The site on this jacalin-type lectin domain-containing protein from Lotharella globosa poses a mixed chemical problem. Charged side chains lie among aliphatic and aromatic ones, interspersed with glycines that offer only backbone. A binder has to cover the nonpolar surface while compensating any polar group that it takes out of water.

The binder here is a 126-residue nanobody, and each design adds mutations to the running best, initially the starting sequence. All structures and binding outcomes are computed predictions, not laboratory measurements.

Target sequence: MFCPNLLDVAVTGTHVERHDLGSITGRDFRDLYCMWTYNTEIEFDGDLVGLATGFTTAYSPGNCVEDVSQVTSASFASELRFAGSLMENGTAKDFTSPLEYIGKVDELGDISGGKFIFTEGALGSLLVDGVYGGNGTYEGEIAIDDVFVV

Starting nanobody: QVQLVESGGGLVQAGGSLRLSCAVSGRTLDVAAVGWFRQAPGKEREFVATIRWGFGATLYADSVKGRFTISRDTAKNMVFLQMNSLKIEDTALYYCAVAETVTKDFDTSPSDYDYWGQGTQVTVSS

The two are predicted to dock like this:
């Protein structure tokens, strides 16, 4: 039976991204791209409070370079799992959900076109702004699935 | 916790070059940027250069632009400062430092950095 009353909740807040360069690996794709992979954590504060953990795949033009500071742009996708709470009117609603995080990193290290996308446990997408691997903000709407009710 | 160890300092003639290294260890997930600062005797600690830890941009103090280059080796968790065309006024104790968080404004104040190394001395002679 389809649950008809998942109401979207407006959320705003801050995030801190941590990308573990100690876990980074690079792989060339036929002189066209370097595919980077590394572990990622994102702390949420504000209307969402919690931690998302997992890994990121990023693509930069050309072959992999030894000095990552030479990479001036990349597209990325993170596969994460959020665990935490939605804070609404002073109350906390705990949940977990897969979280996709997609966007681009520009030449200044800033996030461009960033989105947090929830597809289970919660549903919705949030616009993401800020510094890749640093501080930023999120805003949008999500609905939390109370499917644990039989 | 992040630990930082500088090396590569020494005595060099004006016009010469040195390469400083900063080994970053511990919880590298806590690293958002690495910066170099310097402190001459009787002066405050001043900004030299910074690099964002992910895919990141660099920023240099005006006094070192074109002469110094900050870089890193991802596989070794190392940050370097290549110092060319050294001047007597570059004589100082050089520190590397880590910031756990960064915003769109580059962090050029010592108070923006959370962890510090012990420093390595650079002395430039005439």
């Amino acid at each position: 039976m389809f649950c008809p009353n998942l109401l979207d909740v407006a959320v705003t807040g801050t995030h801190v991204e941590r990308h573990d360069l100690g876990s980074i690996t690079g792989r060339d794709f036929r002189d066209l791209y370097c595919m980077w992979t590394y572990n990622t954590e994102i702390e949420f504060d504000g209307d969402l409070v919690g931690l998302a953990t997992g890994f990121t795949t990023a693509y930069s033009p050309g072959n992999c370079v030894e000095d990552v500071s030479q990479v001036t742009s990349a597209s990325f996708a993170s596969e994460l799992r959020f665990a935490g709470s939605l804070m609404e009117n002073g109350t906390a609603k705990d949940f977990t959900s897969p979280l996709e995080y997609i966007g681009k990193v520009d030449e200044l290290g800033d996030i461009s076109g960033g989105k947090f996308i929830f597809t289970e446990g919660a549903l919705g997408s949030l616009l993401v702004d800020g510094v890749y691997g640093g501080n930023g903000t999120y805003e949008g709407e999500i609905a939390i699935d109370d499917v644990f009710v039989v | 916790q992040v630990q930082l160890v500088e090396s590569g300092g020494g005595l060099v003639q004006a016009g010469g070059s040195l390469r400083l290294s900063c080994a970053v260890s511990g919880r590298t997930l806590d690293v958002a940027a690495v910066g170099w600062f310097r402190q001459a005797p009787g002066k405050e600690r001043e900004f030299v250069a910074t690099i964002r830890w992910g895919f990141g941009a660099t920023l240099y103090a005006d006094s070192v632009k074109g002469r110094f280059t900050i870089s890193r080796d991802t596989a070794k968790n190392m940050v370097f400062l290549q110092m060319n065309s050294l001047k007597i006024e570059d004589t100082a104790l050089y520190y590397c430092a880590v910031a756990e968080t960064v915003t769109k404004d580059f962090d050029t104040s010592p108070s923006d950095y959370d962890y510090w190394g012990q420093g390595t001395q650079v002395t430039v002679s005439s």

Residues are numbered sequentially along each chain, not by an antibody scheme.

## Design 1: R52Q

The binder with R52Q is predicted to underperform the running best. Arg52, in CDR2, forms a salt bridge with the target's Asp110, hydrogen-bonds to its Leu108 backbone and rests against its Val131. Glutamine is shorter and uncharged, so it cannot keep the salt bridge. That is a likely cause, although the mutant yields no reliable pose to inspect.

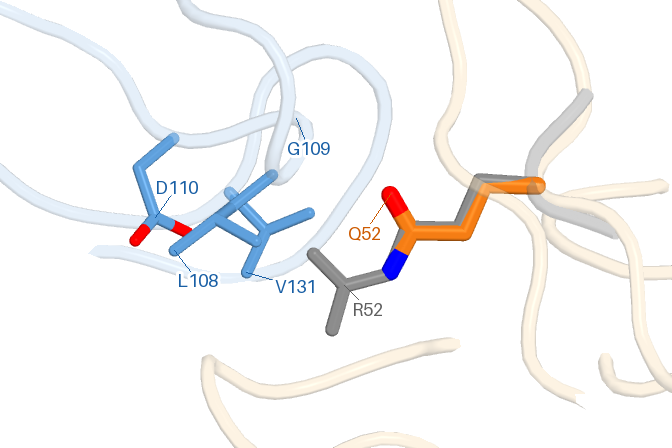
R52Q, with the old side chain in gray, the new one in orange, and target residues Leu108, Asp110 and Val131 in blue. Only one of the repeated predictions is pictured each time, with dashes for its possible hydrogen bonds; the text counts only contacts that most of the models share.

## Design 2: L29Y+V102H

As long as L29Y+V102H is included, the binder is expected to fall far below the running best. Leu29, in CDR1, lies against target Arg18, His19, Asp20 and Glu41. Val102, in CDR3, touches target Val131 and shares a backbone hydrogen bond with target Asn135. The larger, more polar rings may fit poorly, but the mutant's placement is uncertain and neither mutation can be singled out.

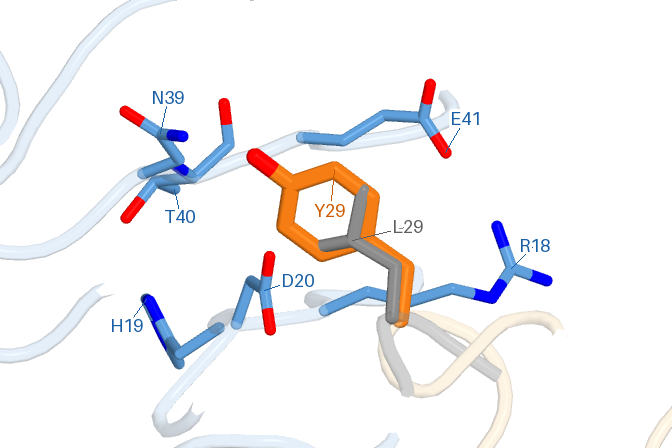
L29Y beside target Arg18, His19, Asp20 and Glu41.

## Design 3: F55L+G56D

Variant F55L+G56D is modelled as a severely compromised binder. In CDR2, Phe55 occupies a hydrophobic pocket that includes target Trp36, Tyr38, Val68, Val71 and Tyr132, while Gly56 grazes target Ser69 and Val71. No dependable complex emerges for the mutant. Removing the ring and placing a charge beside the pocket could both be costly.

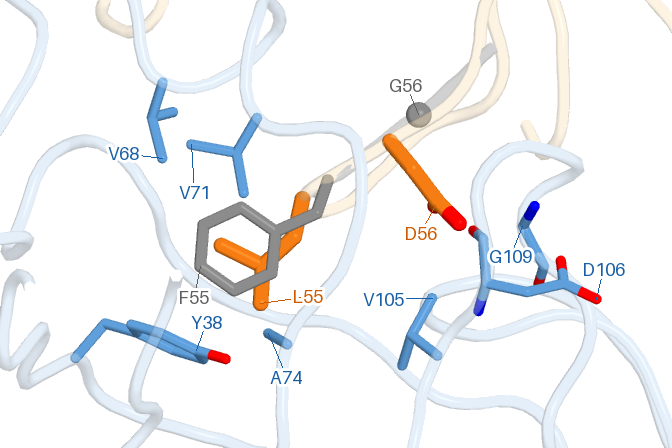
F55L+G56D with target Tyr38, Val68, Val71 and Asp106.

## Design 4: T101Y+T103D

T101Y+T103D is predicted to render the binder more potent at binding the target. In CDR3, Tyr101 keeps threonine's contact with target Asn135 and also reaches target Val16. Thr103 only brushes target Val131 and Asn135, and Asp103 brushes just the former. The ring's longer reach may explain the gain, though neither mutation is tested alone. Both carry forward.

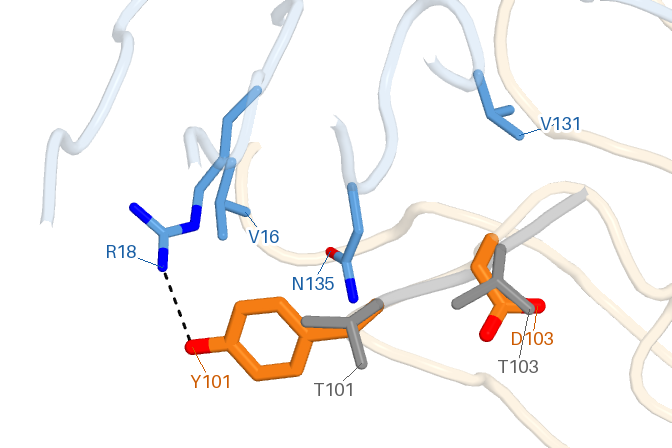
T101Y+T103D with target Val16, Arg18, Val131 and Asn135.

## Design 5: F55V

With F55V, the binder is expected to bind far less tightly. Phe55 spans the target pocket from Tyr38 to Val71, whereas the valine mutant cannot be placed with confidence. Valine is also hydrophobic, but is probably too short to fill this space.

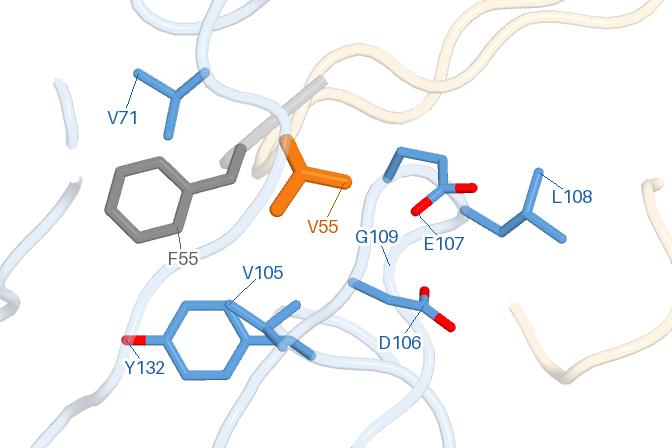
F55V with target Val71, Val105 and Tyr132.

## Design 6: F55Y+F106Y

The predicted effect of F55Y+F106Y on binding is strongly negative. Each mutation adds a hydroxyl, one to the pocket-filling Phe55 and one to CDR3's Phe106, which hardly meets target Leu108. Burying a hydroxyl without a partner could explain the loss, but the mutations are not separated and the new pose is unreliable.

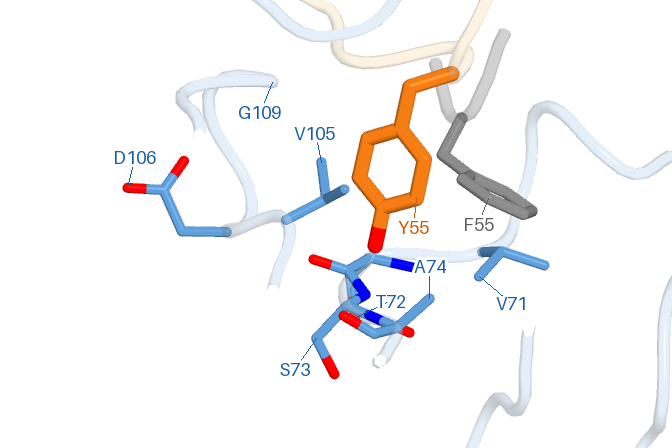
F55Y with target Val71, Ala74, Val105 and Asp106.

## Design 7: F55W+V102I

The binder with F55W+V102I is predicted to roughly match the running best. Trp55 retains the pocket contacts, reaches target Val105 and hydrogen-bonds to target Tyr38. Ile102 keeps valine's contacts and adds target Gly133 and Gly134. However, the binder's Arg52 loses its salt bridge and its framework Arg72 leaves target Ser69. Gains and losses may cancel, and the pair is not kept.

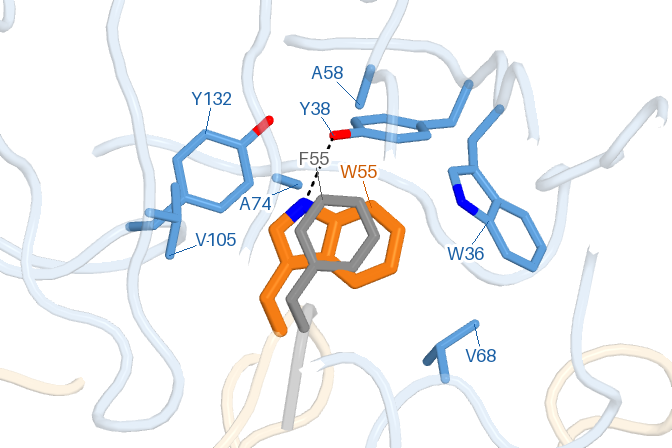
F55W among target Trp36, Tyr38, Val105 and Tyr132.

## Design 8: I51N+G56S

As long as I51N+G56S is included, the binder is expected to underperform the running best. In CDR2, Asn51 largely gives up isoleucine's contact with target Ser69, while Ser56 hydrogen-bonds to the target backbone at Val71, Thr72, Ser73, Asp106 and Gly109.

The pose shifts as well. Binder Trp53 gains target His19 and Tyr38, but in CDR1, Arg27 loses its salt bridge to target Glu41 and Leu29 leaves target Arg18 and Asp20. The new hydrogen bonds apparently do not repay these losses.

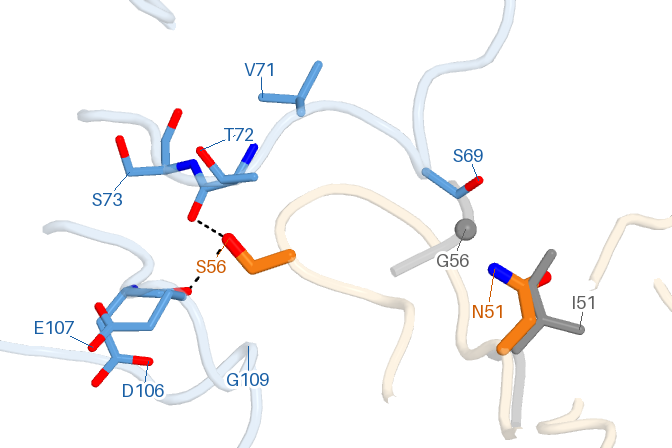
I51N+G56S, with the old binder laid onto the new pose, near target Ser69, Val71, Thr72 and Asp106.

## Design 9: F55L

Variant F55L is modelled as a compromised binder. Of the target residues surrounding Phe55, leucine holds on to only Tyr132. Together with F55V, this suggests that the pocket needs the size and flat shape of an aromatic ring.

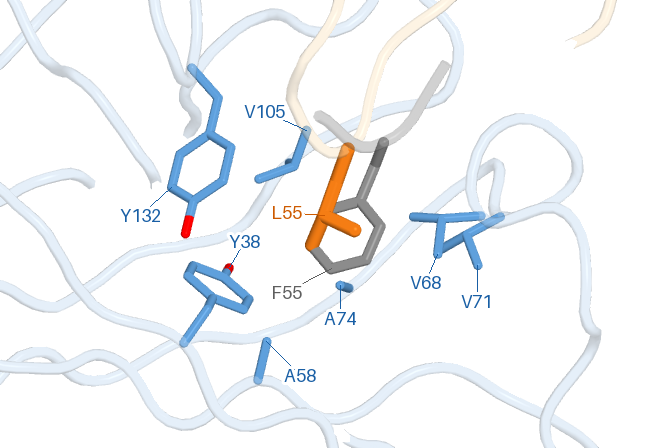
F55L with target Tyr38, Val68, Val71 and Tyr132.

## Design 10: L29S

L29S is predicted to render the binder less potent at binding the target. Leucine covers target Arg18, His19, Asp20 and Glu41, but serine merely skims Arg18. Binder Lys104 also loses contact with target Val131. Even charged residues have nonpolar carbon to pack against, and serine is probably too small to use it.

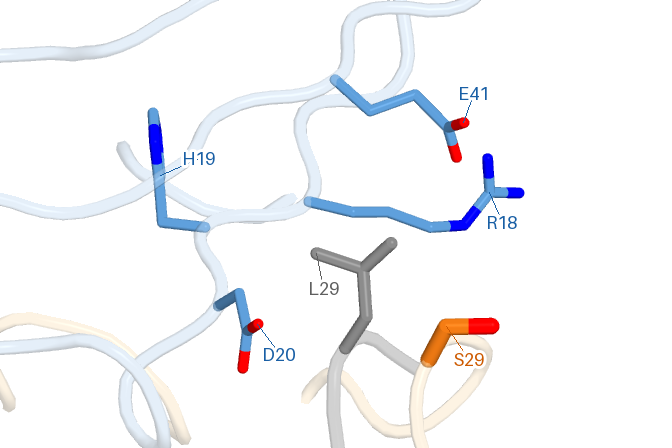
L29S with target Arg18, His19, Asp20 and Glu41.

## Design 11: V102A

With V102A, the binder is expected to bind about as tightly. Binder positions 102 and 104 both lose their packing against target Val131, but Ala102 keeps the backbone pairing with target Asn135 and adds another backbone hydrogen bond to it. The main chain seems to matter more here than valine's methyl groups. The running best retains Val102.

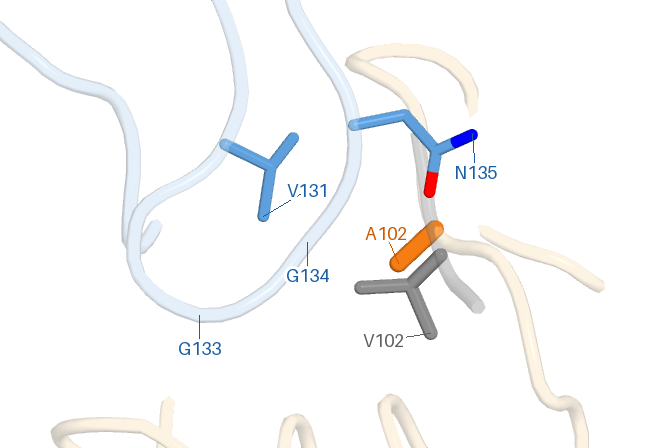
V102A with target Val131, Gly133, Gly134 and Asn135.

## Design 12: K104L

The computed effect of K104L on binding is negative. Lys104, in CDR3, runs along target Asp110, Gly130 and Val131 and forms a salt bridge with target Asp129. Leucine preserves the glycine and valine contacts but loses both aspartates, which suggests that this acidic patch rewards a positive charge.

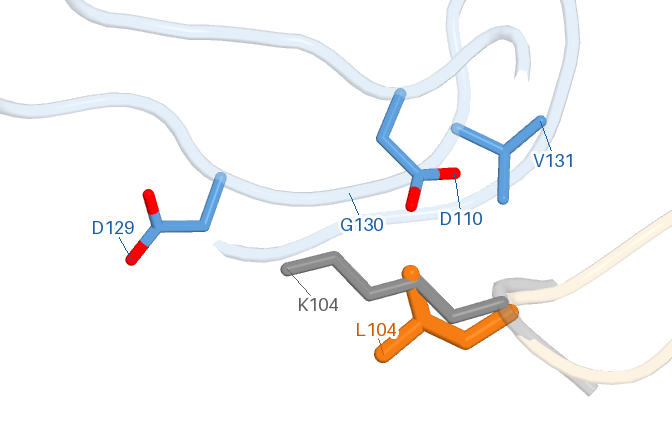
K104L with target Asp110, Asp129, Gly130 and Val131.

## Design 13: A32L

The binder with A32L is predicted to outbind the running best by a wide margin. Ala32, in CDR1, scarcely reaches target Gly133, whereas leucine settles against target Gly134. Glycines leave their backbone accessible, and the longer side chain plausibly fills a gap above it.

Binder Val102 also gains a backbone hydrogen bond to target Asn135. The improvement comes although the binder's Arg27, Tyr101 and Lys104 lose their contacts with target Glu41, Val16 and Val131, respectively. A32L carries forward.

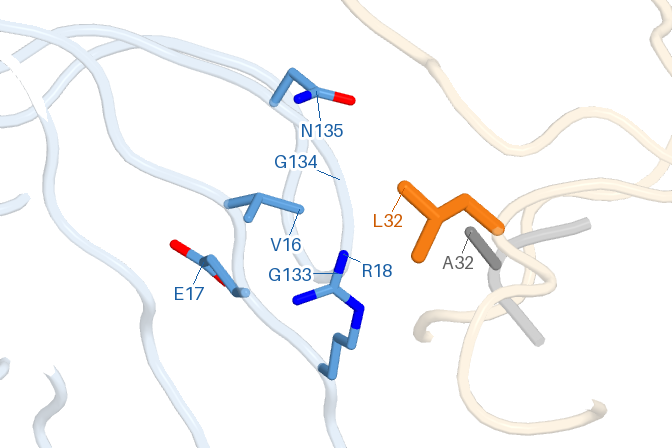
A32L with target Val16, Gly133, Gly134 and Asn135.

## Design 14: L32G+D107R

As long as L32G+D107R is included, the binder is expected to trail far behind the running best. Gly32 gives up the packing against target Gly134 and only grazes target Gly133. Binder Asp30 loses a salt bridge to target Arg18, and binder Ile51 leaves target Ser69. CDR3 position 107 makes no lasting target contact with either side chain. Losing leucine is the likelier cause, though the charge reversal could act indirectly.

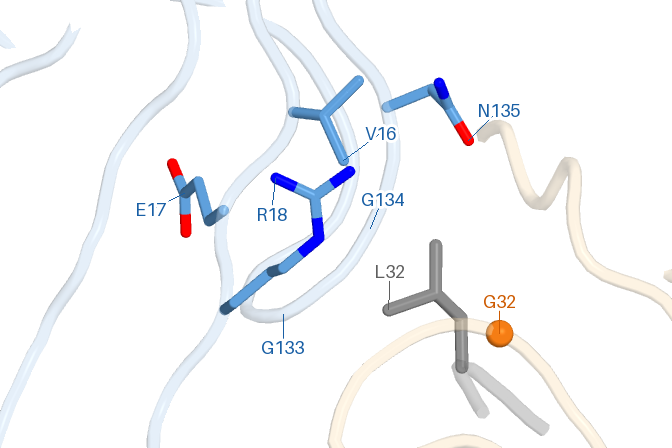
L32G with target Arg18, Gly133 and Gly134.

## Design 15: F55L+V102F

Variant F55L+V102F is modelled as a much weaker binder. It removes the ring from the target's hydrophobic pocket and adds one where the binder's backbone pairs with target Asn135. No trustworthy pose results. F55L is unfavorable alone in an earlier background, and Phe102 may add crowding, but its share is unknown.

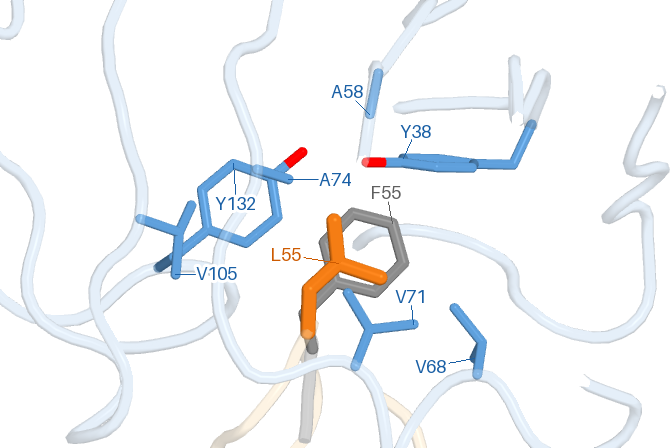
F55L with target Tyr38, Ala58, Val68 and Tyr132.

## Design 16: G54F

G54F is predicted to render the binder more potent at binding the target. Gly54, in CDR2, makes only glancing contact with target Leu21 and Tyr132. Phenylalanine presses against both, as well as target His19, Ile24 and Tyr38.

Nearby, binder Trp53 gains target Leu21, and binder Gly56 forms a backbone hydrogen bond with target Ser69. The added burial seems to outweigh several costs in the binder: Phe55 leaves target Trp36 and Tyr38, Ile51 leaves target Ser69, and framework Asp73 approaches the like charge of target Asp67. G54F carries forward.

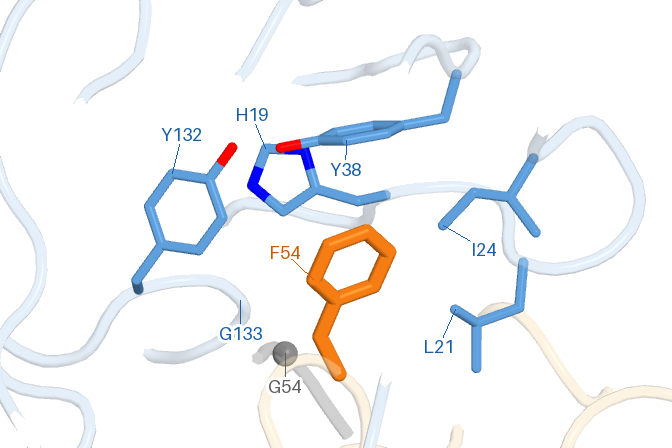
G54F among target His19, Leu21, Ile24, Tyr38 and Tyr132.

## Design 17: G56S

With G56S, the binder is expected to bind less tightly. Serine loses glycine's backbone hydrogen bond to target Ser69 and only lightly touches target Val68, Ser69 and Val71. Glycine may allow a close approach or a loop conformation that a side chain hinders, which would also fit the earlier designs containing G56D or G56S.

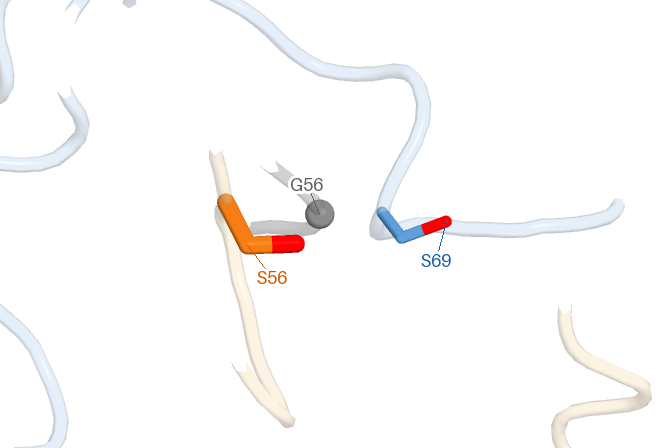
G56S beside target Ser69.

## Design 18: E100D

The predicted effect of E100D on binding is about neutral. At this CDR3 position, both acids make only marginal contact with target Asn135, so shortening the side chain probably matters little. Elsewhere, binder Lys104 regains target Val131 while binder Leu32 loses target Gly134, a hint that this contact alone does not explain leucine's benefit. E100D is not kept.

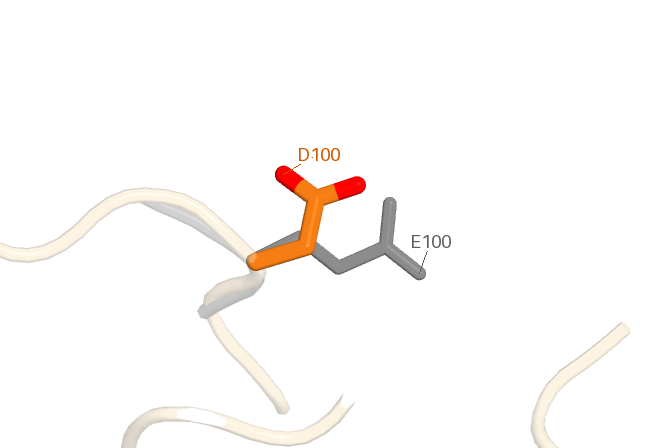
E100D, with no target residue close enough to be drawn.

## What this target wants

The best design overall carries A32L+G54F+T101Y+T103D. It is predicted to bind far better than the starting nanobody, and its interface is modelled with confidence.

Final sequence: QVQLVESGGGLVQAGGSLRLSCAVSGRTLDVLAVGWFRQAPGKEREFVATIRWFFGATLYADSVKGRFTISRDTAKNMVFLQMNSLKIEDTALYYCAVAEYVDKDFDTSPSDYDYWGQGTQVTVSS

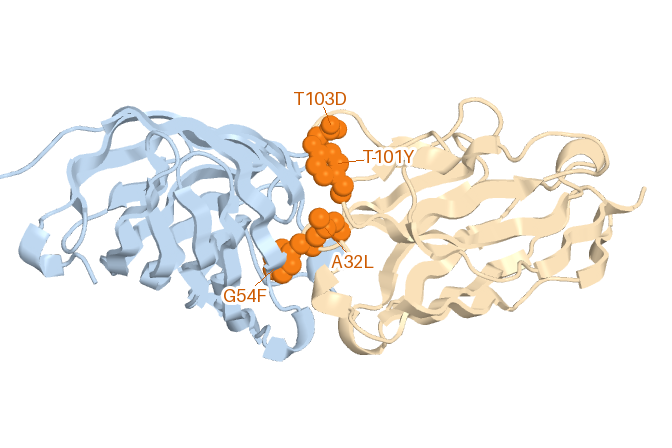
The whole final complex, with the target in pale blue, the binder in pale orange and the side chains that differ from the start as orange spheres.

The predictions favor an aromatic core in CDR2, with Phe54 against target Leu21, Ile24 and Tyr38, and Phe55 against target Val68, Val71, Ala74 and Val105. Both rings meet target Tyr132. In CDR1, they favor leucine at position 29, against target Arg18, Asp20 and Glu41, and at position 32, near target Gly134.

Around this core, they favor positive charges at binder Arg52 and Lys104, facing target Asp110 and Asp129, and backbone hydrogen bonds from binder Gly56 and Val102 to target Ser69 and Asn135. The binder's Tyr101 and Asp103 are supported only as a pair. The binder tolerates Asp100, Ala102, and Trp55 together with Ile102, each in the background tested.

The predictions argue against an aliphatic residue at binder position 55, serine at 29 or 56, and removing the charge at 52 or 104. Tyrosine at 29 or 55, aspartate at 56 and rings at 102 also deserve caution, although they appear only alongside other mutations.